The target is a NUDIX hydrolase from Clostridium.

Target sequence: MIKFEENGVVFNLRTAGIIIEDGYVFLERKESDDFWSIPGGRTEFMEETYDTVIREYKEELNAIVKPIRQVYLTEDFFVYEKSQYHEIGFYYLTELVSREFADKNKTYIGKEGREDLIYKWFNLELINNIKVYPKFLEEGLLNIPDKIEKIIQK

Starting binder sequence: HDDEDEAEEEIRRLRREAIRLILKYADLQMRLADNDGDNDEDDRRELQDAQQAAQQAILRYQQAKEELERQ

All structures and effects described here are computed predictions, and none has been confirmed by experiment.

## Variant 1: position 27

What does glutamate in place of Asp27, on the binder's first helix, do?

Result: The modelled interaction gets stronger. Aspartate only grazes the target's Leu73 and Lys150, whereas glutamate forms a salt bridge with Lys150, probably because it reaches one carbon farther. This variant becomes the baseline, the design on which further mutations are made.

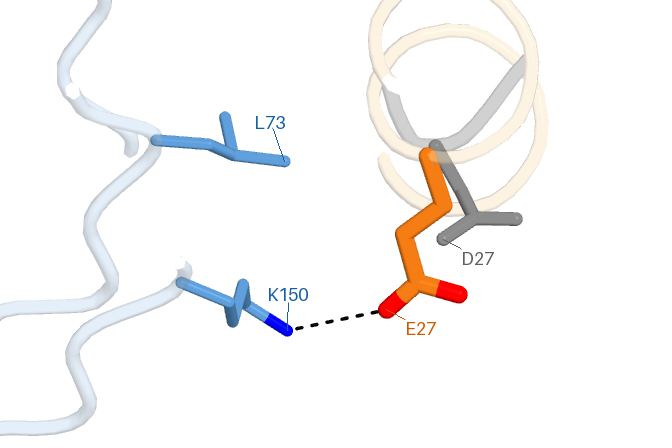
Glutamate in place of Asp27 near Leu73 and Lys150, with the old side chain gray, the new one orange and target residues blue. Only one of the repeated predictions is pictured each time, with dashes for its possible hydrogen bonds; the description keeps to bonds found in a majority of the models.

## Variant 2: position 30

How does tyrosine fare in place of the binder's Met30?

Result: The predicted loss is large. Methionine rests against the target's Leu73 and Ile148, but with tyrosine the binder cannot be placed reliably. The rigid ring may not fit there, and Met30 stays.

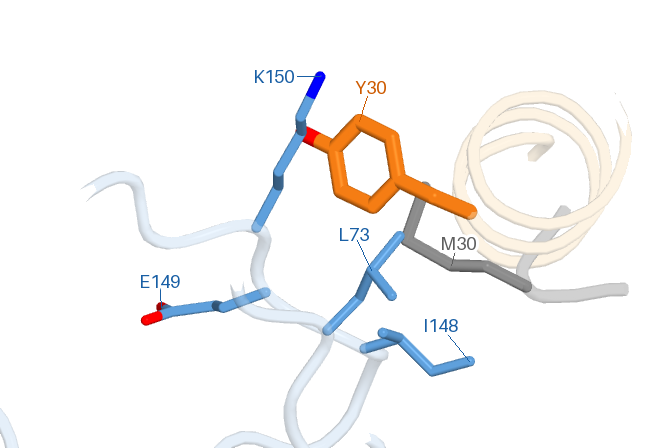
Tyrosine in place of Met30, with the target's Leu73, Ile148 and Lys150.

## Variant 3: position 30

What about isoleucine in place of Met30?

Result: The modelled interaction gets much weaker. Isoleucine keeps the target's Leu73 and Ile148 and adds Lys150. However, although the binder's Ala33 now meets Ile148, its Asp34 loses all contact with Lys147 and Ile148. Both replacements suggest that this site needs methionine's flexible, unbranched shape, which the baseline retains.

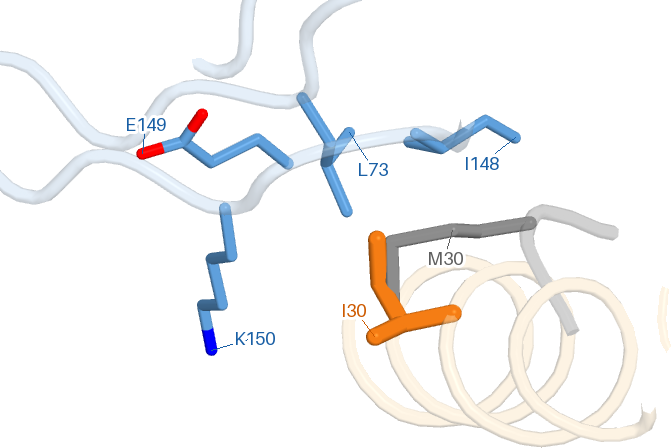
Isoleucine in place of Met30, with the target's Leu73, Ile148 and Lys150.

## Variant 4: position 34

What follows from asparagine in place of the binder's Asp34?

Result: A large predicted gain follows. Like aspartate, asparagine lies against the target's loop residues Lys147 and Ile148 and hydrogen-bonds to the Ile148 backbone. It adds a backbone hydrogen bond with Lys147. A neutral amide, able to both donate and accept hydrogen bonds, plausibly suits this loop better. Elsewhere, the binder's Arg15 bonds to the target's Phe4 backbone, and Met30 reaches Lys150. Asn34 joins the baseline.

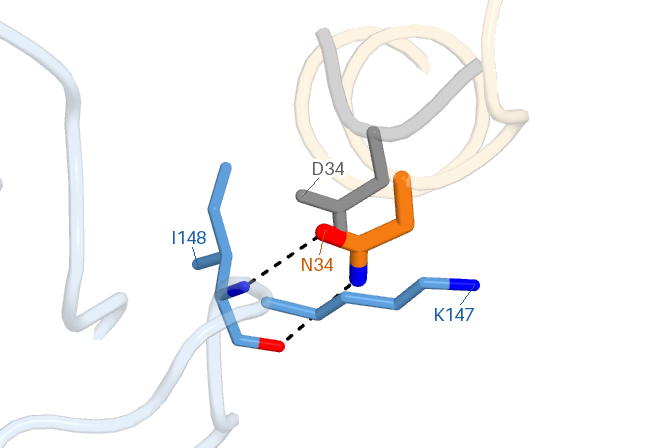
Asparagine in place of Asp34, beside the target's Lys147 and Ile148.

## Variant 5: position 29

What is the effect of isoleucine in place of the binder's Gln29?

Result: The modelled interaction weakens. Glutamine lightly touches the target's Thr49, Gln70 and Phe90, and isoleucine only the last two. The binder also loses Ile22's contact with Leu13 and Gln51's hydrogen bond to Glu48, hinting that the branched side chain shifts the fit. Gln29 remains.

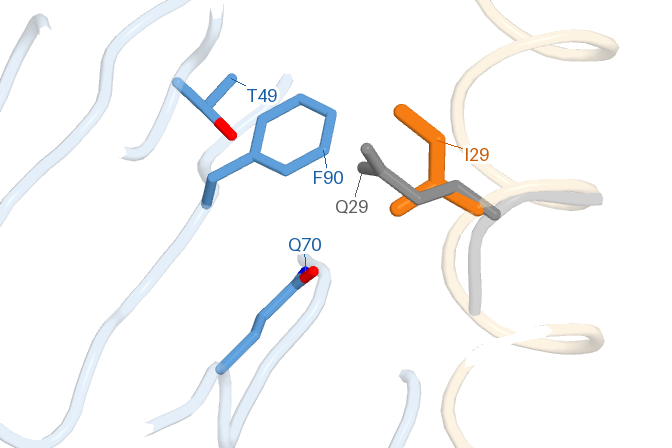
Isoleucine in place of Gln29, with the target's Thr49, Gln70 and Phe90.

## Variant 6: positions 27 and 59

What happens with arginine in place of Glu27 and, on the binder's second helix, isoleucine in place of Leu59?

Result: The pair gives a predicted loss. Glutamate pairs with the target's Lys150 while lying near the like-charged Glu75, and arginine does the reverse. Ile59 sits more firmly against the target's Phe45 than leucine does. Lys150 may be the more valuable partner, but the two effects cannot be separated. Neither mutation is kept.

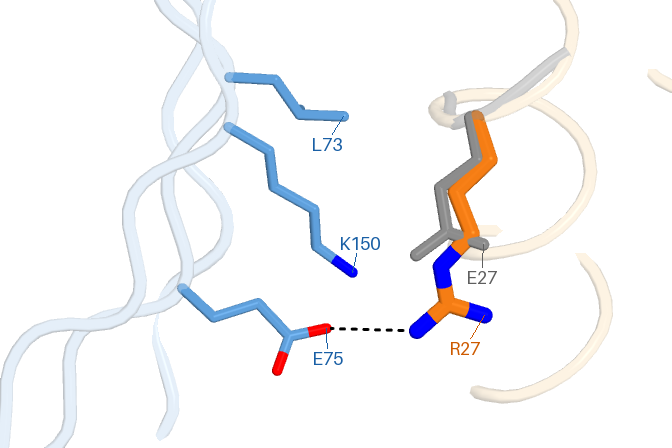
Arginine in place of Glu27, with the target's Leu73, Glu75 and Lys150.

## Variant 7: position 19

Does valine in place of the binder's Ile19 matter?

Result: The modelled interaction holds steady. Both side chains lie against the target's Phe4 and Phe11, so the extra carbon seems dispensable. The binder's Arg15 moves its backbone hydrogen bond from Phe4 to Val9. The baseline keeps Ile19.

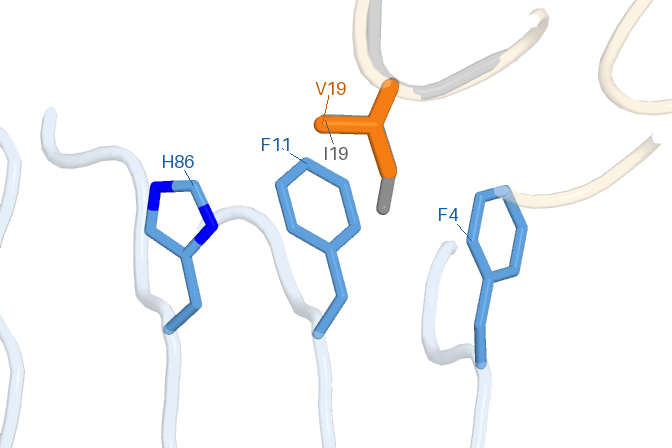
Valine in place of Ile19, near the target's Phe4 and Phe11.

## Variant 8: position 23

How does lysine in place of the binder's Leu23 compare?

Result: There is no clear predicted change. Leucine contacts the target's Glu75 and Ile88; lysine keeps Ile88 and forms a salt bridge with Glu75. The cost of shielding a charge from water, or the loss of Arg15's bond to the target's Phe4, may offset the bridge. Leu23 stays.

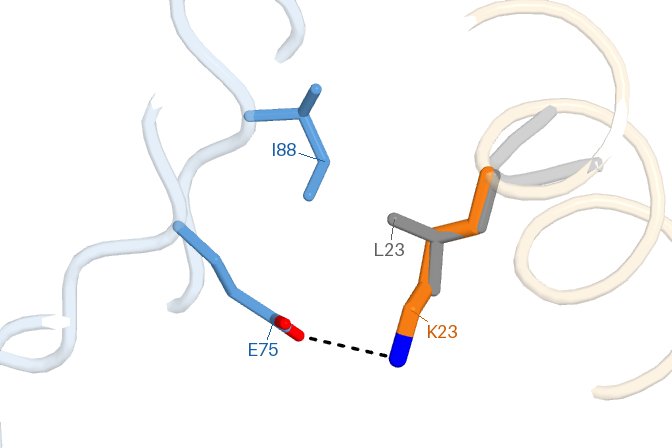
Lysine in place of Leu23, with the target's Glu75 and Ile88.

## Variant 9: positions 15 and 52

What comes of tyrosine in place of the binder's Arg15, together with arginine in place of its Gln52?

Result: The modelled interaction is about the same. Arg15's salt bridge to the target's Glu6 and hydrogen bond to Phe4 give way to tyrosine packing against Phe4, Glu5, Glu6 and Phe11. Position 52 has no lasting contact either way. The second helix gains contacts while Ile22 loses some, so the changes may cancel. Neither mutation is adopted.

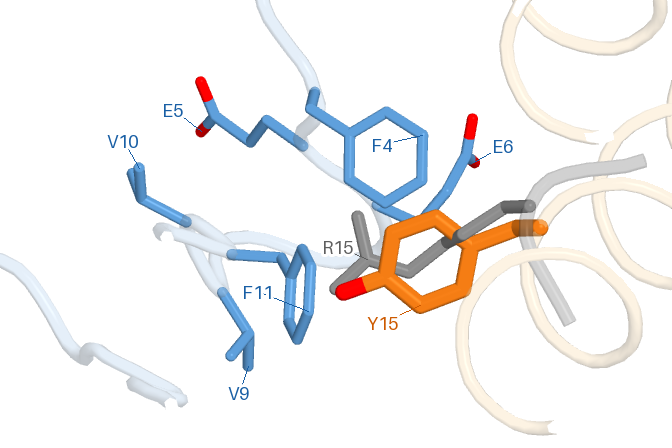
Tyrosine in place of Arg15, with the target's Phe4, Glu5, Glu6 and Phe11.

## Variant 10: position 55

What does histidine do in place of the binder's Gln55?

Result: It brings neither a predicted gain nor a loss. Histidine keeps glutamine's contact with the target's Met46 and adds Phe45, apparently to little effect. Gln55 is retained.

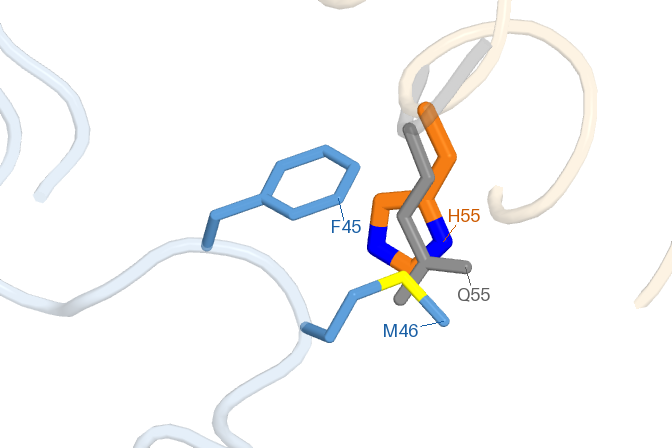
Histidine in place of Gln55, beside the target's Phe45 and Met46.

## Variant 11: position 34

And phenylalanine in place of the binder's Asn34?

Result: The modelled interaction becomes far weaker, and no reliable binding arrangement emerges. The ring cannot make an amide's hydrogen bonds and may crowd the target's Lys147 and Ile148. Asn34 stays.

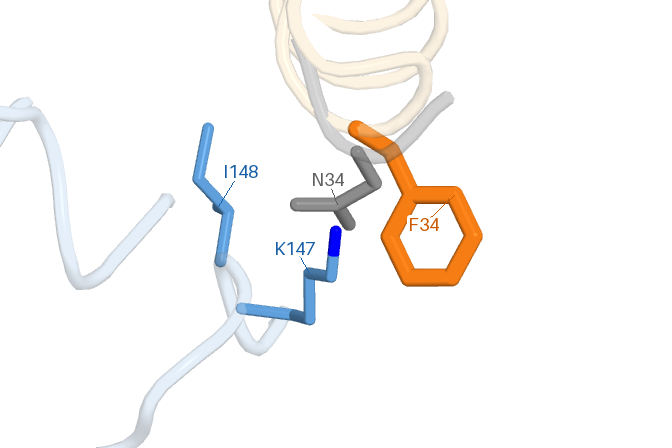
Phenylalanine in place of Asn34, with the target's Lys147 and Ile148.

## Variant 12: position 62

What changes with arginine in place of the binder's Gln62?

Result: Predicted binding is essentially unchanged. Glutamine just brushes the target's Met1, while arginine hydrogen-bonds to its backbone and lies against Phe45. A bond to a potentially mobile chain end may be worth little. The baseline keeps Gln62.

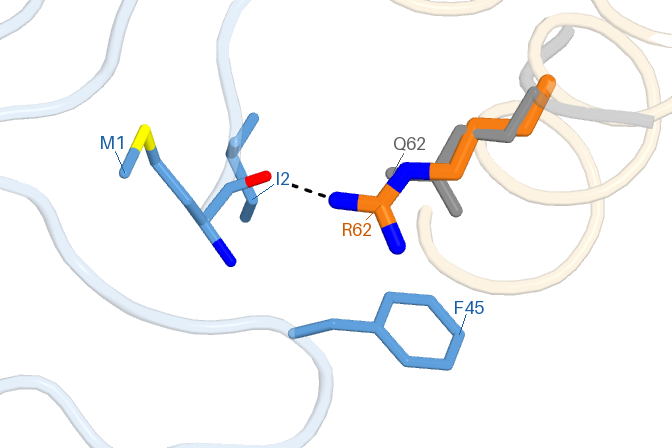
Arginine in place of Gln62, near the target's Met1 and Phe45.

## Variant 13: positions 19 and 25

How does the binder fare with glutamate in place of Ile19 and tryptophan in place of Tyr25?

Result: There is a predicted gain. Glutamate preserves the contacts with the target's Phe4 and Phe11, presumably through its carbon stem. Tyrosine scarcely reaches the target's Glu48, whereas tryptophan settles against Phe90. The binder's Arg15 switches its backbone bond from Phe4 to Val9. The aromatic contact is a plausible cause, but neither mutation is tested alone. Both enter the baseline.

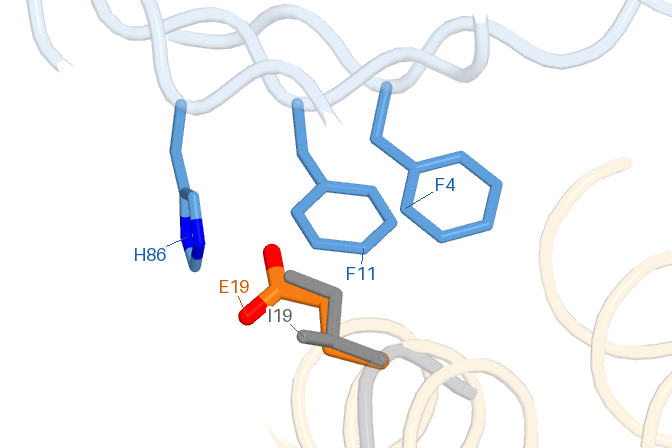
Glutamate in place of Ile19, near the target's Phe4 and Phe11.

## Variant 14: position 62

What about phenylalanine in place of the binder's Gln62?

Result: The modelled interaction stays level. A faint contact with the target's Met1 is exchanged for packing against Phe4. As with arginine, added contact here seems to count for little, and Gln62 remains.

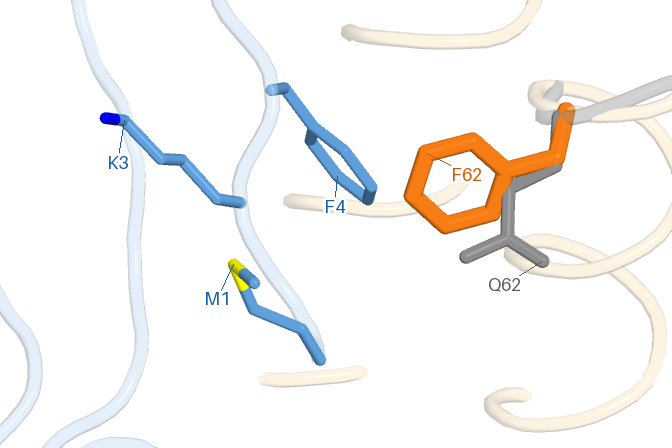
Phenylalanine in place of Gln62, with the target's Met1 and Phe4.

## Variant 15: positions 15 and 34

What is the effect of alanine in place of the binder's Arg15, with isoleucine in place of its Asn34?

Result: The modelled interaction gets weaker. Alanine gives up the salt bridge to the target's Glu6 and the hydrogen bond to Val9, only skimming Phe4 and Glu6. Isoleucine still touches the target's Lys147 but loses Ile148 and both hydrogen bonds. Either mutation could be responsible, and both are dropped.

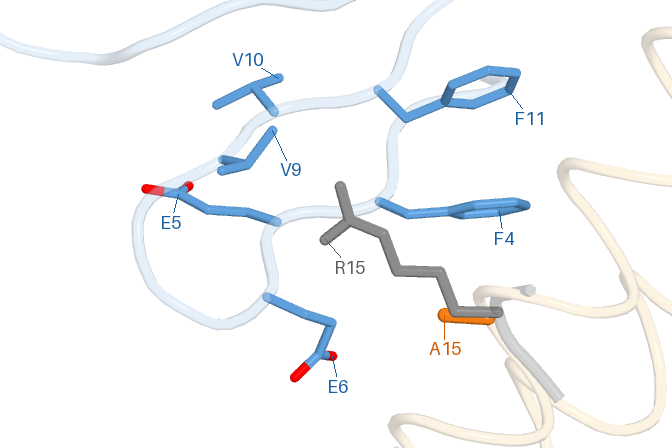
Alanine in place of Arg15, with the target's Phe4, Glu6 and Val9.

## Variant 16: position 11

Does phenylalanine in place of the binder's Ile11 make a difference?

Result: No appreciable predicted change appears. The ring presses against the target's Glu6, which isoleucine hardly reaches, but a charged side chain probably offers it little. Ile11 is kept.

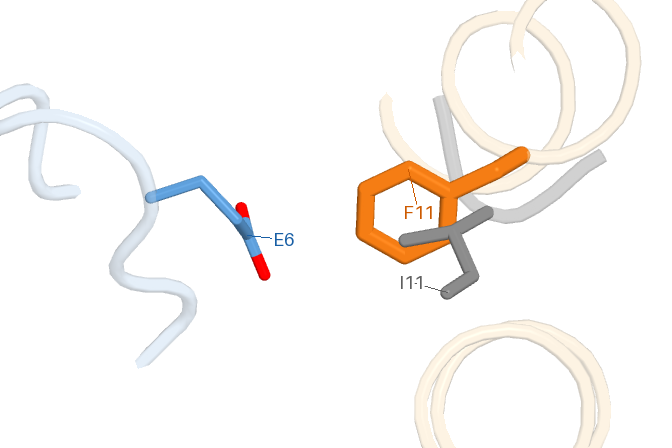
Phenylalanine in place of Ile11, beside the target's Glu6.

## Variant 17: position 51

What follows from tryptophan in place of the binder's Gln51?

Result: The modelled interaction is much as before. Glutamine's hydrogen bond to the target's Glu48 is traded for packing against Met46 and Glu48, while the binder's Gln55 bonds to the Met46 backbone and Leu59 meets Phe45. The exchange seems even, and Gln51 stays.

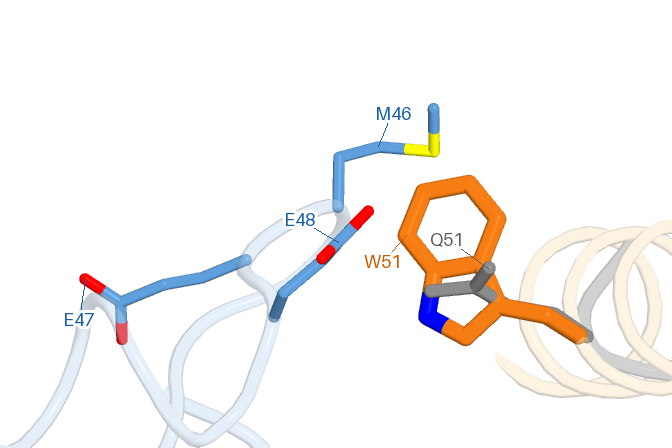
Tryptophan in place of Gln51, with the target's Met46 and Glu48.

## What the target wants

The best design is variant 13, which carries Glu19, Trp25, Glu27 and Asn34. It shows a large predicted gain over the start and has a confidently modelled interface.

Final binder sequence: HDDEDEAEEEIRRLRREAERLILKWAELQMRLANNDGDNDEDDRRELQDAQQAAQQAILRYQQAKEELERQ

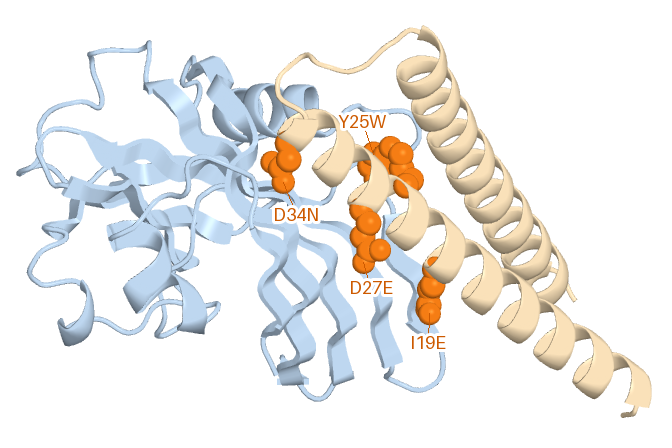
The final complex, with the target pale blue, the binder pale orange and side chains that differ from the start as orange spheres.

The predictions favor a first helix that covers the target's hydrophobic strand residues. The binder's Ala18, Glu19 and Ile22 lie on Phe4, the latter two also on Phe11, while Leu23 meets Ile88 and Trp25 and Ala26 meet Phe90. Positions 19 and 23 tolerate some variety, and Trp25 is supported only in combination with Glu19.

The clearest predicted preferences lie near the target's Lys147, Ile148 and Lys150: glutamate at binder position 27 for a salt bridge, flexible methionine at 30, and a small, neutral amide at 34. Tyrosine or isoleucine at 30, phenylalanine at 34 and isoleucine at 29 are disfavored. Arginine at 27, alanine at 15 and isoleucine at 34 also warrant caution, though each appears only within a pair of mutations.

The binder's Arg15, Ile58, Tyr61 and Lys65 support the interface around the target's Phe4 and Glu6. Extra contacts from the side chains tried at positions 11, 51, 55 and 62 bring no clear predicted gain, so the models favor a precise fit at the sensitive positions over added bulk.